A binder at this site on archease, a protein from an unclassified deltaproteobacterium, has to meet greasy and charged groups at close quarters. A helix displays tyrosines and a valine beside a glutamate, while a nearby strand and loops add a lysine and more hydrophobic side chains. Covering such a patch means pulling water away from polar groups that then need other partners.

Target sequence: MGYELVEHTADIGIRVWADDAKGLFEEAARGFFDIITDIKNVTAQIERTVTVRGSGWEEVMVAWLTELLYLYEVKGLLFCDFSVAEADRGKVKGIARGERFNEKRHSIKTVVKAVTYHQLEIREQDGRWHTQIIFDI

Starting nanobody: QVQLQESGGGLVQAGGSLRLSCAASGNTSSIYVLGWYRQAPGKEREFVAAIRRGGTTYYADSVKGRFTISRDNAKNTVYLQMNSLKPEDTAVYYCASGGGRYWGQGTQVTVSS

Structure prediction before any mutation:
Amino acid sequence: MGYELVEHTADIGIRVWADDAKGLFEEAARGFFDIITDIKNVTAQIERTVTVRGSGWEEVMVAWLTELLYLYEVKGLLFCDFSVAEADRGKVKGIARGERFNEKRHSIKTVVKAVTYHQLEIREQDGRWHTQIIFDI
Amino acid sequence: QVQLQESGGGLVQAGGSLRLSCAASGNTSSIYVLGWYRQAPGKEREFVAAIRRGGTTYYADSVKGRFTISRDNAKNTVYLQMNSLKPEDTAVYYCASGGGRYWGQGTQVTVSS
């Protein structure tokens, strides 16, 4: 399981892999917040349950990350830990754990405008799940 | 460095209206979300409304249908139109940028019965 940074012209992205679909959504969220902030400086003190729906894996992934972005931007929550309980082609349900933004402990690395569908494809290969997600910054 | 300046607070009777303004200045190119939060004495600060640069709006359930957030992109100013005010809307109202990175100093809204 893991993620890595992908730079793409004026935007930024992550390449994500995991042993199952639940892990893919967990690692995508972890990578997403590591773009926003230094995730190692975030502690898991507050939980939020997130349920999203979509038409196919790619829509559900965008909905998943977009709801997390909303919680950061509107509720001020930075997340560092994710547990996905349900993941299928129509729905993801999970728990995100983190804390409120604190200017003494956290710095914002990147302001993300949107999660995009640009070249987004989720696939399984040799028992492992892969995707690449591009963010509008 | 971003500065947020609220204005428009005051005393109003229940059922009345107020319009709050939040003017953003400084390096505003990274400000995609501006919002309003409020804090009543002895309570936690709570979300009221927010607007993205592209126009998408968010509201707390307690204010939907009564409050309207809007944005003047040319002036880097966000407005909160508060109608049908109730005594429970009494609070200090703060303007803040997305994620809570920058905050204004707050403006008092007092709704009398």

Every structure and binding effect described here is predicted by computation, and none is measured. Residues are numbered sequentially along each chain, without an antibody numbering scheme. Each mutant carries one swap and is compared with the reference, the best design up to that point.

## Arg52Thr

Binder Arg52, in CDR2, forms a salt bridge with target Glu73 and a hydrogen bond to the backbone of target Lys113. Replacing it with threonine sends predicted binding far below the reference. The mutant has no reliable bound arrangement, probably because short, neutral threonine replaces neither the reach nor the charge.

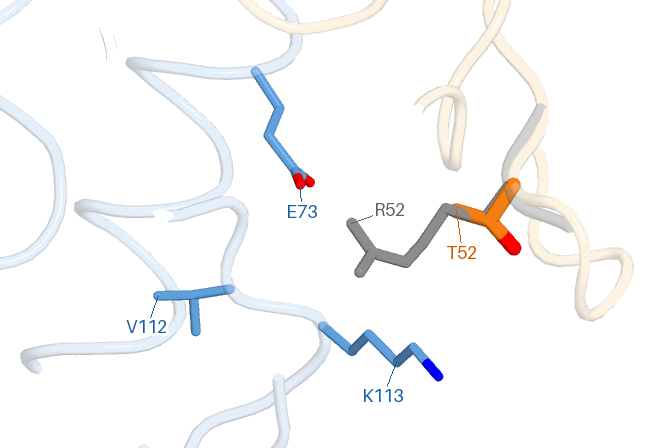
Arg52Thr is laid onto the reference pose near target Glu73, Val112 and Lys113, with the old side chain gray, the new one orange and target residues blue. Throughout, dashed lines are the polar contacts of just the one model drawn; the text goes by what most predictions agree on, which may be fewer bonds.

## Gly98Ser

Gly98, in the binder's CDR3, only grazes target Tyr72 and Glu73. With serine here, the modelled hold on the target loosens greatly. No dependable pose emerges. The loop may need glycine's backbone freedom, or lack room for a side chain.

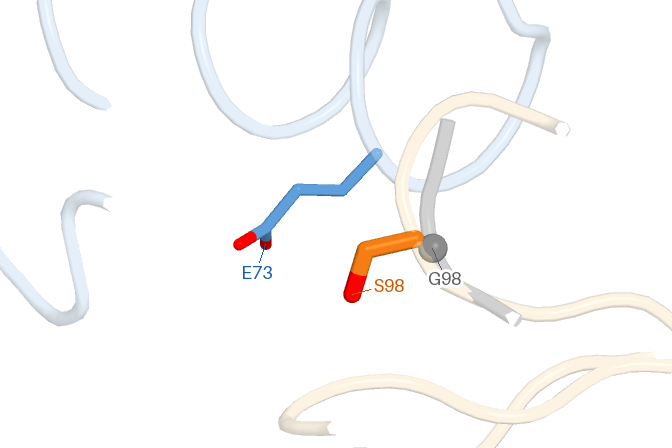
Gly98Ser is shown beside target Glu73.

## Tyr58Trp

Binder Tyr58, in CDR2, lies against Tyr70 and Val74 on the target helix. The predicted binding outlook for tryptophan is neutral, so the reference stays. Its larger ring meets the same residues, suggesting that either aromatic face can cover this patch.

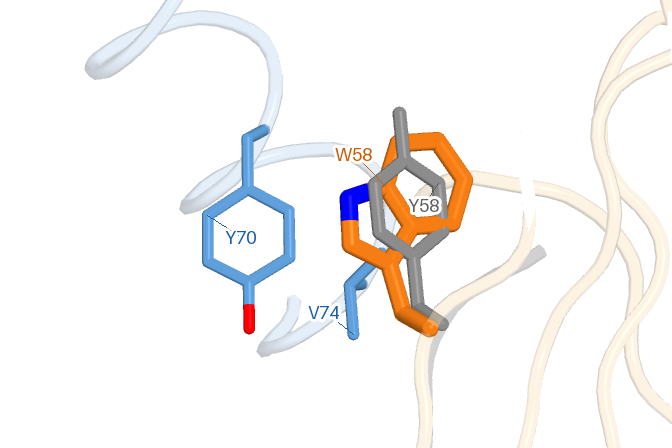
Tyr58Trp is shown with target Tyr70 and Val74.

## Tyr58Ser

Serine now replaces the binder ring that covers target Tyr70 and Val74. Computed binding falls sharply against the reference, and the binder's placement becomes uncertain. Serine keeps a hydroxyl but presumably leaves the hydrophobic patch bare.

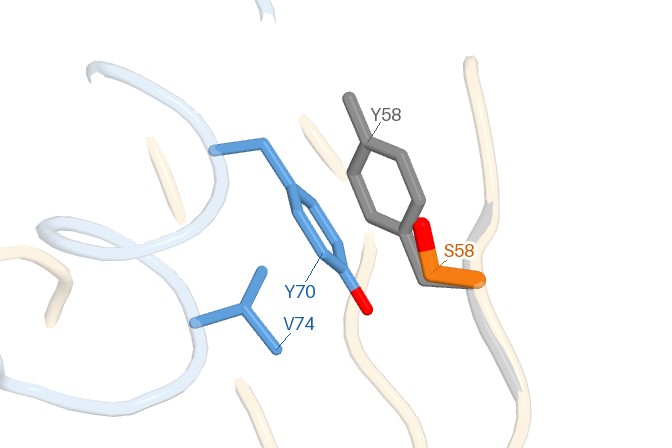
Tyr58Ser is overlaid on the reference pose at target Tyr70 and Val74.

## Tyr58Leu

This swap sets leucine in place of binder Tyr58, opposite target Tyr70 and Val74. The predicted grip becomes much looser, with no trustworthy pose. Hydrophobicity alone seems insufficient, since branched leucine lacks a ring's broad, flat surface.

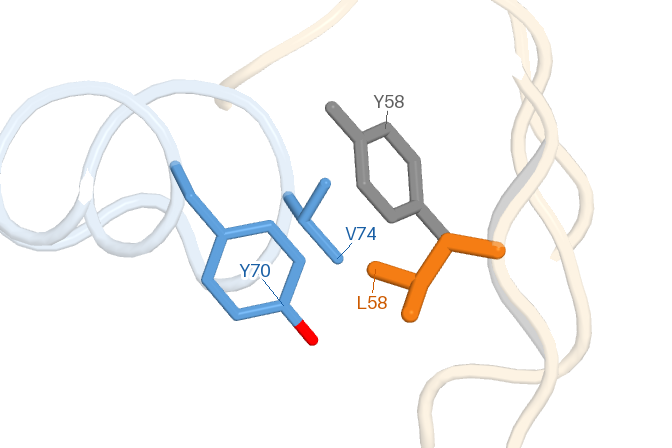
Tyr58Leu is placed on the reference pose beside target Tyr70 and Val74.

## Tyr32Lys

In the binder's CDR1, Tyr32 rests against target Lys113. For lysine at this position, the predicted binding outlook is strongly negative. The complex has no well-defined arrangement, plausibly because the new positive charge repels target Lys113.

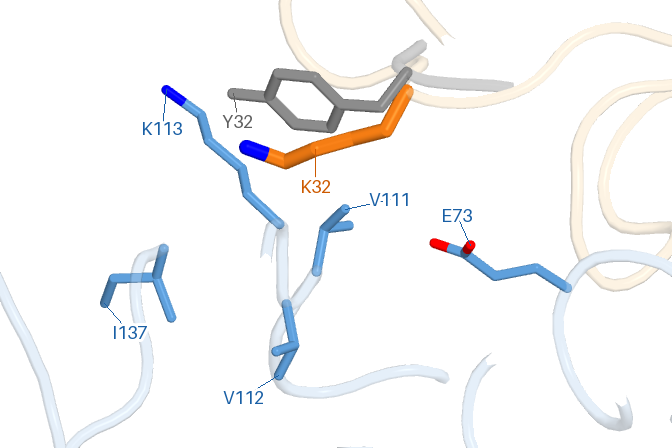
Tyr32Lys is laid onto the reference pose near target Glu73, Val111, Val112, Lys113 and Ile137.

## Ser30Gly

Binder Ser30, also in CDR1, brushes target Val111. Swapping it for glycine raises predicted binding, and this mutant becomes the reference. Glycine touches Val111 just as lightly, but binder Tyr32 now also meets target Val112. Any benefit may be indirect, through a small shift of the loop.

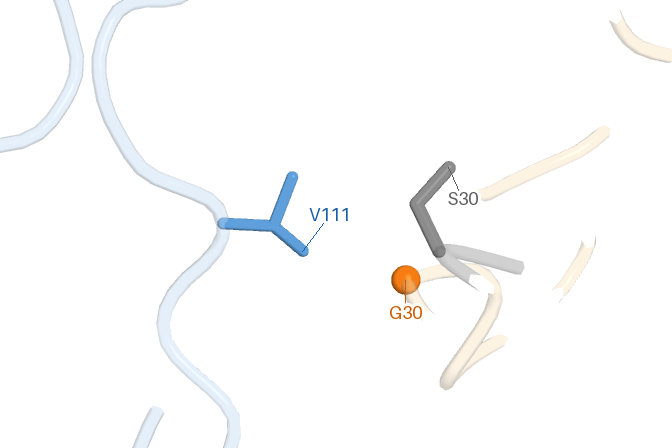
Ser30Gly is shown next to target Val111.

## Ile31Leu

The neighboring binder residue, Ile31, has no persistent contact with the target. With leucine, the modelled hold loosens. Leucine finds no lasting partner either, and binder Tyr32 loses its contact with target Val112. Isoleucine's branching may help shape CDR1.

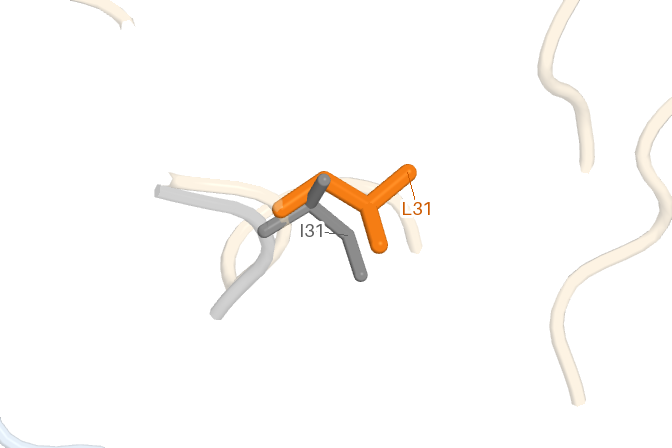
Ile31Leu is shown with no target residue close enough to draw.

## Tyr32Glu

Binder Tyr32, now lying against target Val111, Val112 and Lys113, is swapped for glutamate. The predicted binding outlook is positive, and the mutant becomes the reference, carrying Gly30 with it. Glu32 keeps only the Lys113 contact. Since lysine fares so poorly here, favorable charge probably outweighs the lost packing, although no salt bridge is modelled.

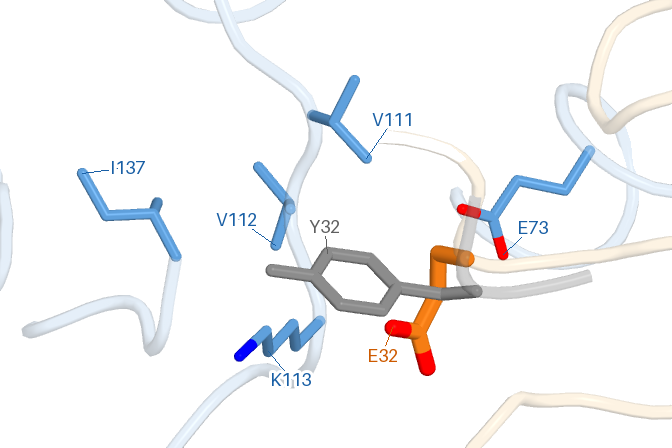
Tyr32Glu is shown among target Glu73, Val111, Val112, Lys113 and Ile137.

## Tyr58Lys

Lysine takes the place of binder Tyr58 over target Tyr70 and Val74. Predicted binding drops far below the reference, leaving no credible pose. A flexible, charged chain is probably a poor cover for this patch, and nearby target Lys75 could add repulsion.

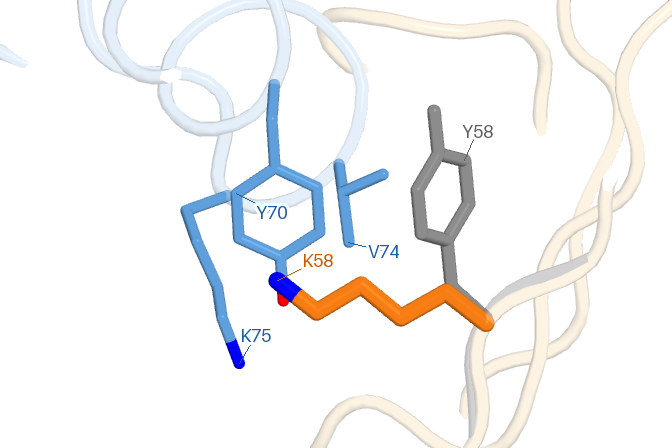
Tyr58Lys is overlaid on the reference pose near target Tyr70, Val74 and Lys75.

## Arg52Tyr

Binder Arg52 now hydrogen-bonds to the backbone of target Val112 as well as Lys113, while still pairing with Glu73. With tyrosine, the computed hold weakens greatly, and the binder cannot be placed reliably. Bulk apparently does not substitute for arginine's positive charge and fan of hydrogen-bond donors.

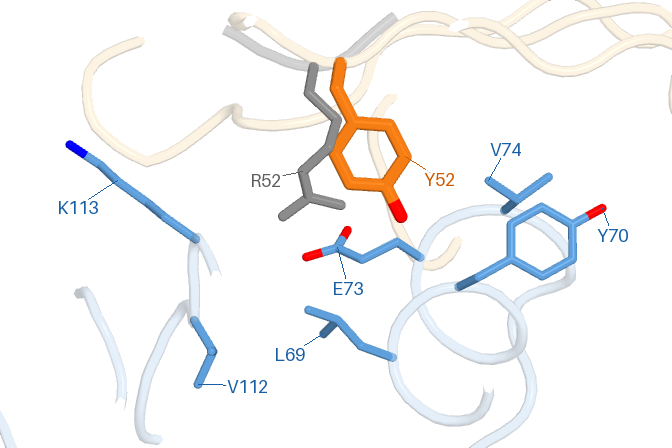
Arg52Tyr is shown with target Leu69, Tyr70, Glu73, Val74, Val112 and Lys113.

## Gly30Phe

Binder Gly30 makes only glancing contact with target Val111. The predicted binding outlook for phenylalanine is very unfavorable. The ring still only skims Val111, so the contacts do not explain the loss. Its bulk may disturb CDR1.

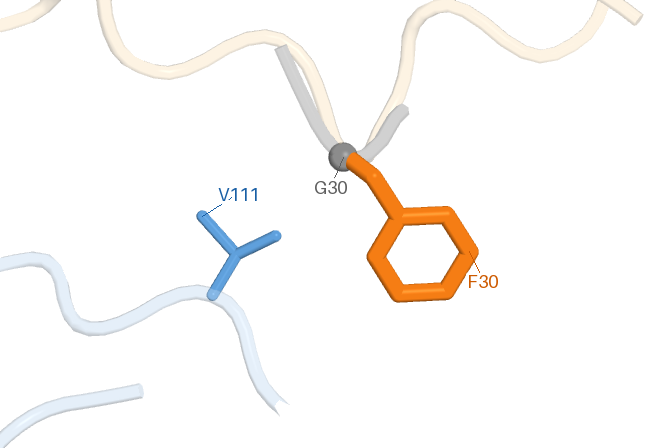
Gly30Phe is shown beside target Val111.

## Arg101Met

Arg101, in the binder's CDR3, leans on the target loop residues Phe101 and Ile108. Methionine here puts predicted binding far below the reference. It keeps Ile108 but loses target Phe101. Arginine's flat, charged tip can interact favorably with an aromatic ring, which may be what is missing.

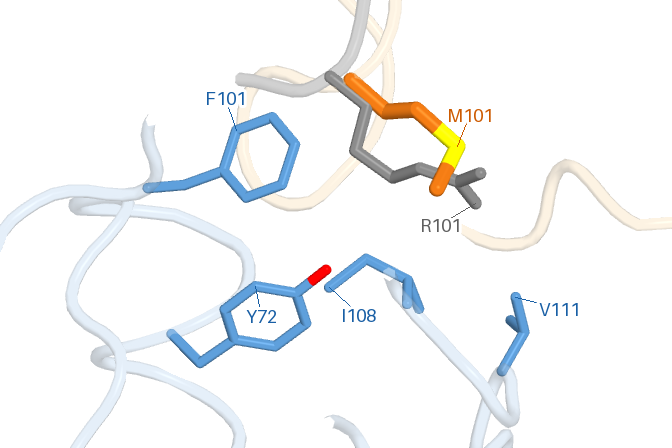
Arg101Met is shown with target Tyr72, Phe101, Ile108 and Val111.

## Gly98Asn

Asparagine replaces binder Gly98, which lightly touches target Tyr72 and Glu73. The modelled hold loosens greatly. Asparagine grazes those residues and target Val111 without firmly engaging any. As with serine, crowding or an altered loop shape is a plausible cause.

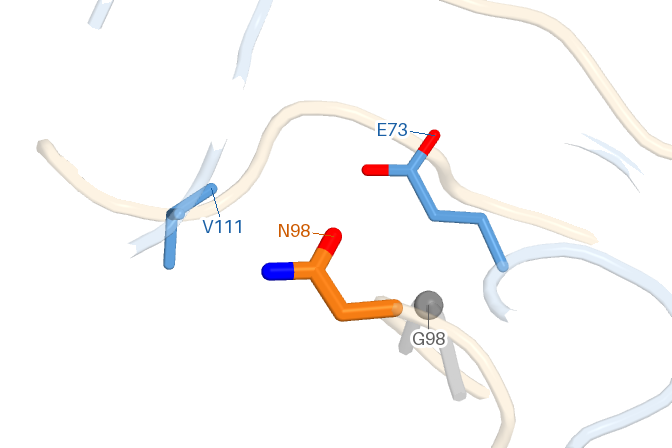
Gly98Asn is shown near target Glu73 and Val111.

## Gly100Leu

Gly100, in the binder's CDR3, just brushes target Phe101. With leucine, the predicted binding outlook is favorable, and this mutant becomes the reference, retaining Gly30 and Glu32. Leu100 settles against target Lys75 and Gly76 at the end of the helix. It likely covers unused surface, as lysine's hydrocarbon stem and glycine's exposed backbone both permit close packing.

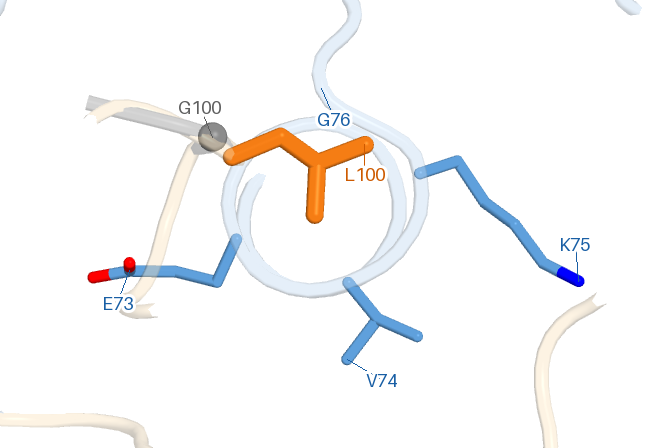
Gly100Leu is shown with target Glu73, Val74, Lys75 and Gly76.

## Gly99Pro

Binder Gly99, in CDR3, makes a backbone-to-backbone hydrogen bond with target Glu73. Proline leaves predicted binding about level, and the swap is not kept. The hydrogen bond disappears, as fits a residue with no backbone NH. Pro99 instead nestles against target Tyr72, Phe101 and Ile108, while binder Arg101 gains contact and a salt bridge with target Glu103. The gains and the loss seem to cancel.

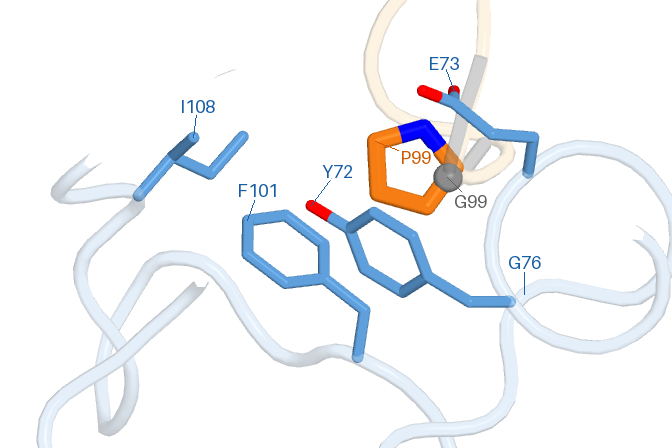
Gly99Pro is shown among target Tyr72, Glu73, Gly76, Phe101 and Ile108.

## Gly30Ser

This swap restores serine at binder position 30, where glycine skims target Val111. The computed hold is essentially unchanged, and Gly30 stays. Serine makes the same faint contact. Glycine's earlier advantage therefore seems to depend on context, perhaps on the since-replaced binder Tyr32.

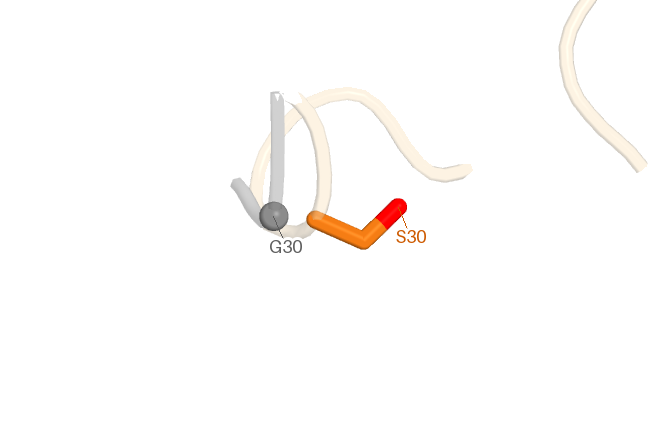
Gly30Ser is shown with no target residue near enough to draw.

## Gly98Pro

Proline replaces binder Gly98 and its slight contacts with target Tyr72 and Glu73. The predicted binding outlook is strongly negative. Pro98 presses against Glu73, and target Val74 gains contact with binder Ala50 but loses binder Tyr58. The rigid residue may shift how the whole binder sits.

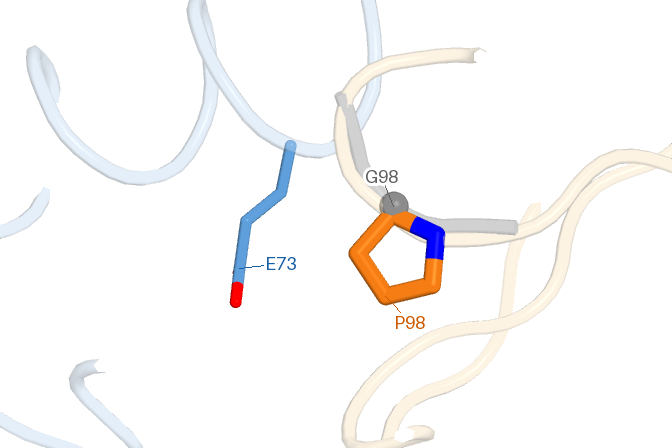
Gly98Pro is shown beside target Glu73.

## What the predictions favor

The best design combines Ser30Gly, Tyr32Glu and Gly100Leu. It is predicted to bind far better than the starting nanobody, and its interface is modelled with confidence.

Final sequence: QVQLQESGGGLVQAGGSLRLSCAASGNTSGIEVLGWYRQAPGKEREFVAAIRRGGTTYYADSVKGRFTISRDNAKNTVYLQMNSLKPEDTAVYYCASGGLRYWGQGTQVTVSS

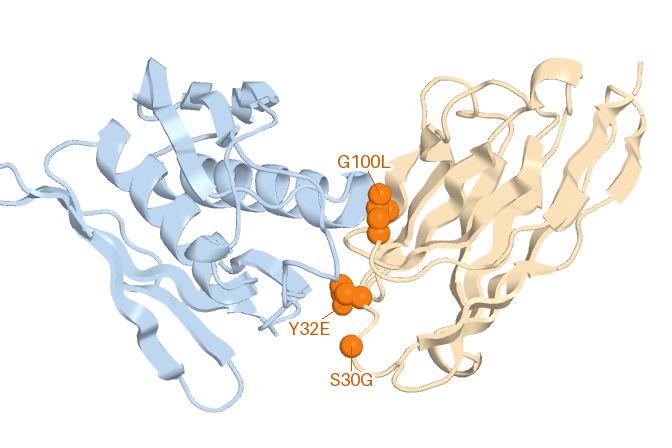
The final complex shows the target in pale blue and the binder in pale orange, with side chains that differ from the start as orange spheres.

The predictions favor a binder built around target Glu73 and Val74. Binder Arg52 pairs with Glu73 and reaches the backbone of target Val112 and Lys113, while an aromatic ring at binder position 58, tyrosine or tryptophan, covers target Tyr70 and Val74. Binder Val33 also touches Glu73, Phe47 rests on Val74, and Tyr37 hydrogen-bonds to the Val74 backbone, though none of these three is tested by a swap.

Around that core, the models prefer binder Glu32 facing target Lys113, Leu100 against target Lys75 and Gly76, and Arg101 across target Phe101 and Ile108. Binder position 98 does best as glycine, position 99 accepts glycine or proline, position 30 suits glycine or serine, and position 31 prefers isoleucine to leucine. On the binder, the predictions argue against replacing either interface arginine, removing the ring at 58, putting positive charge at 32, adding bulk at 30 or giving 98 a side chain.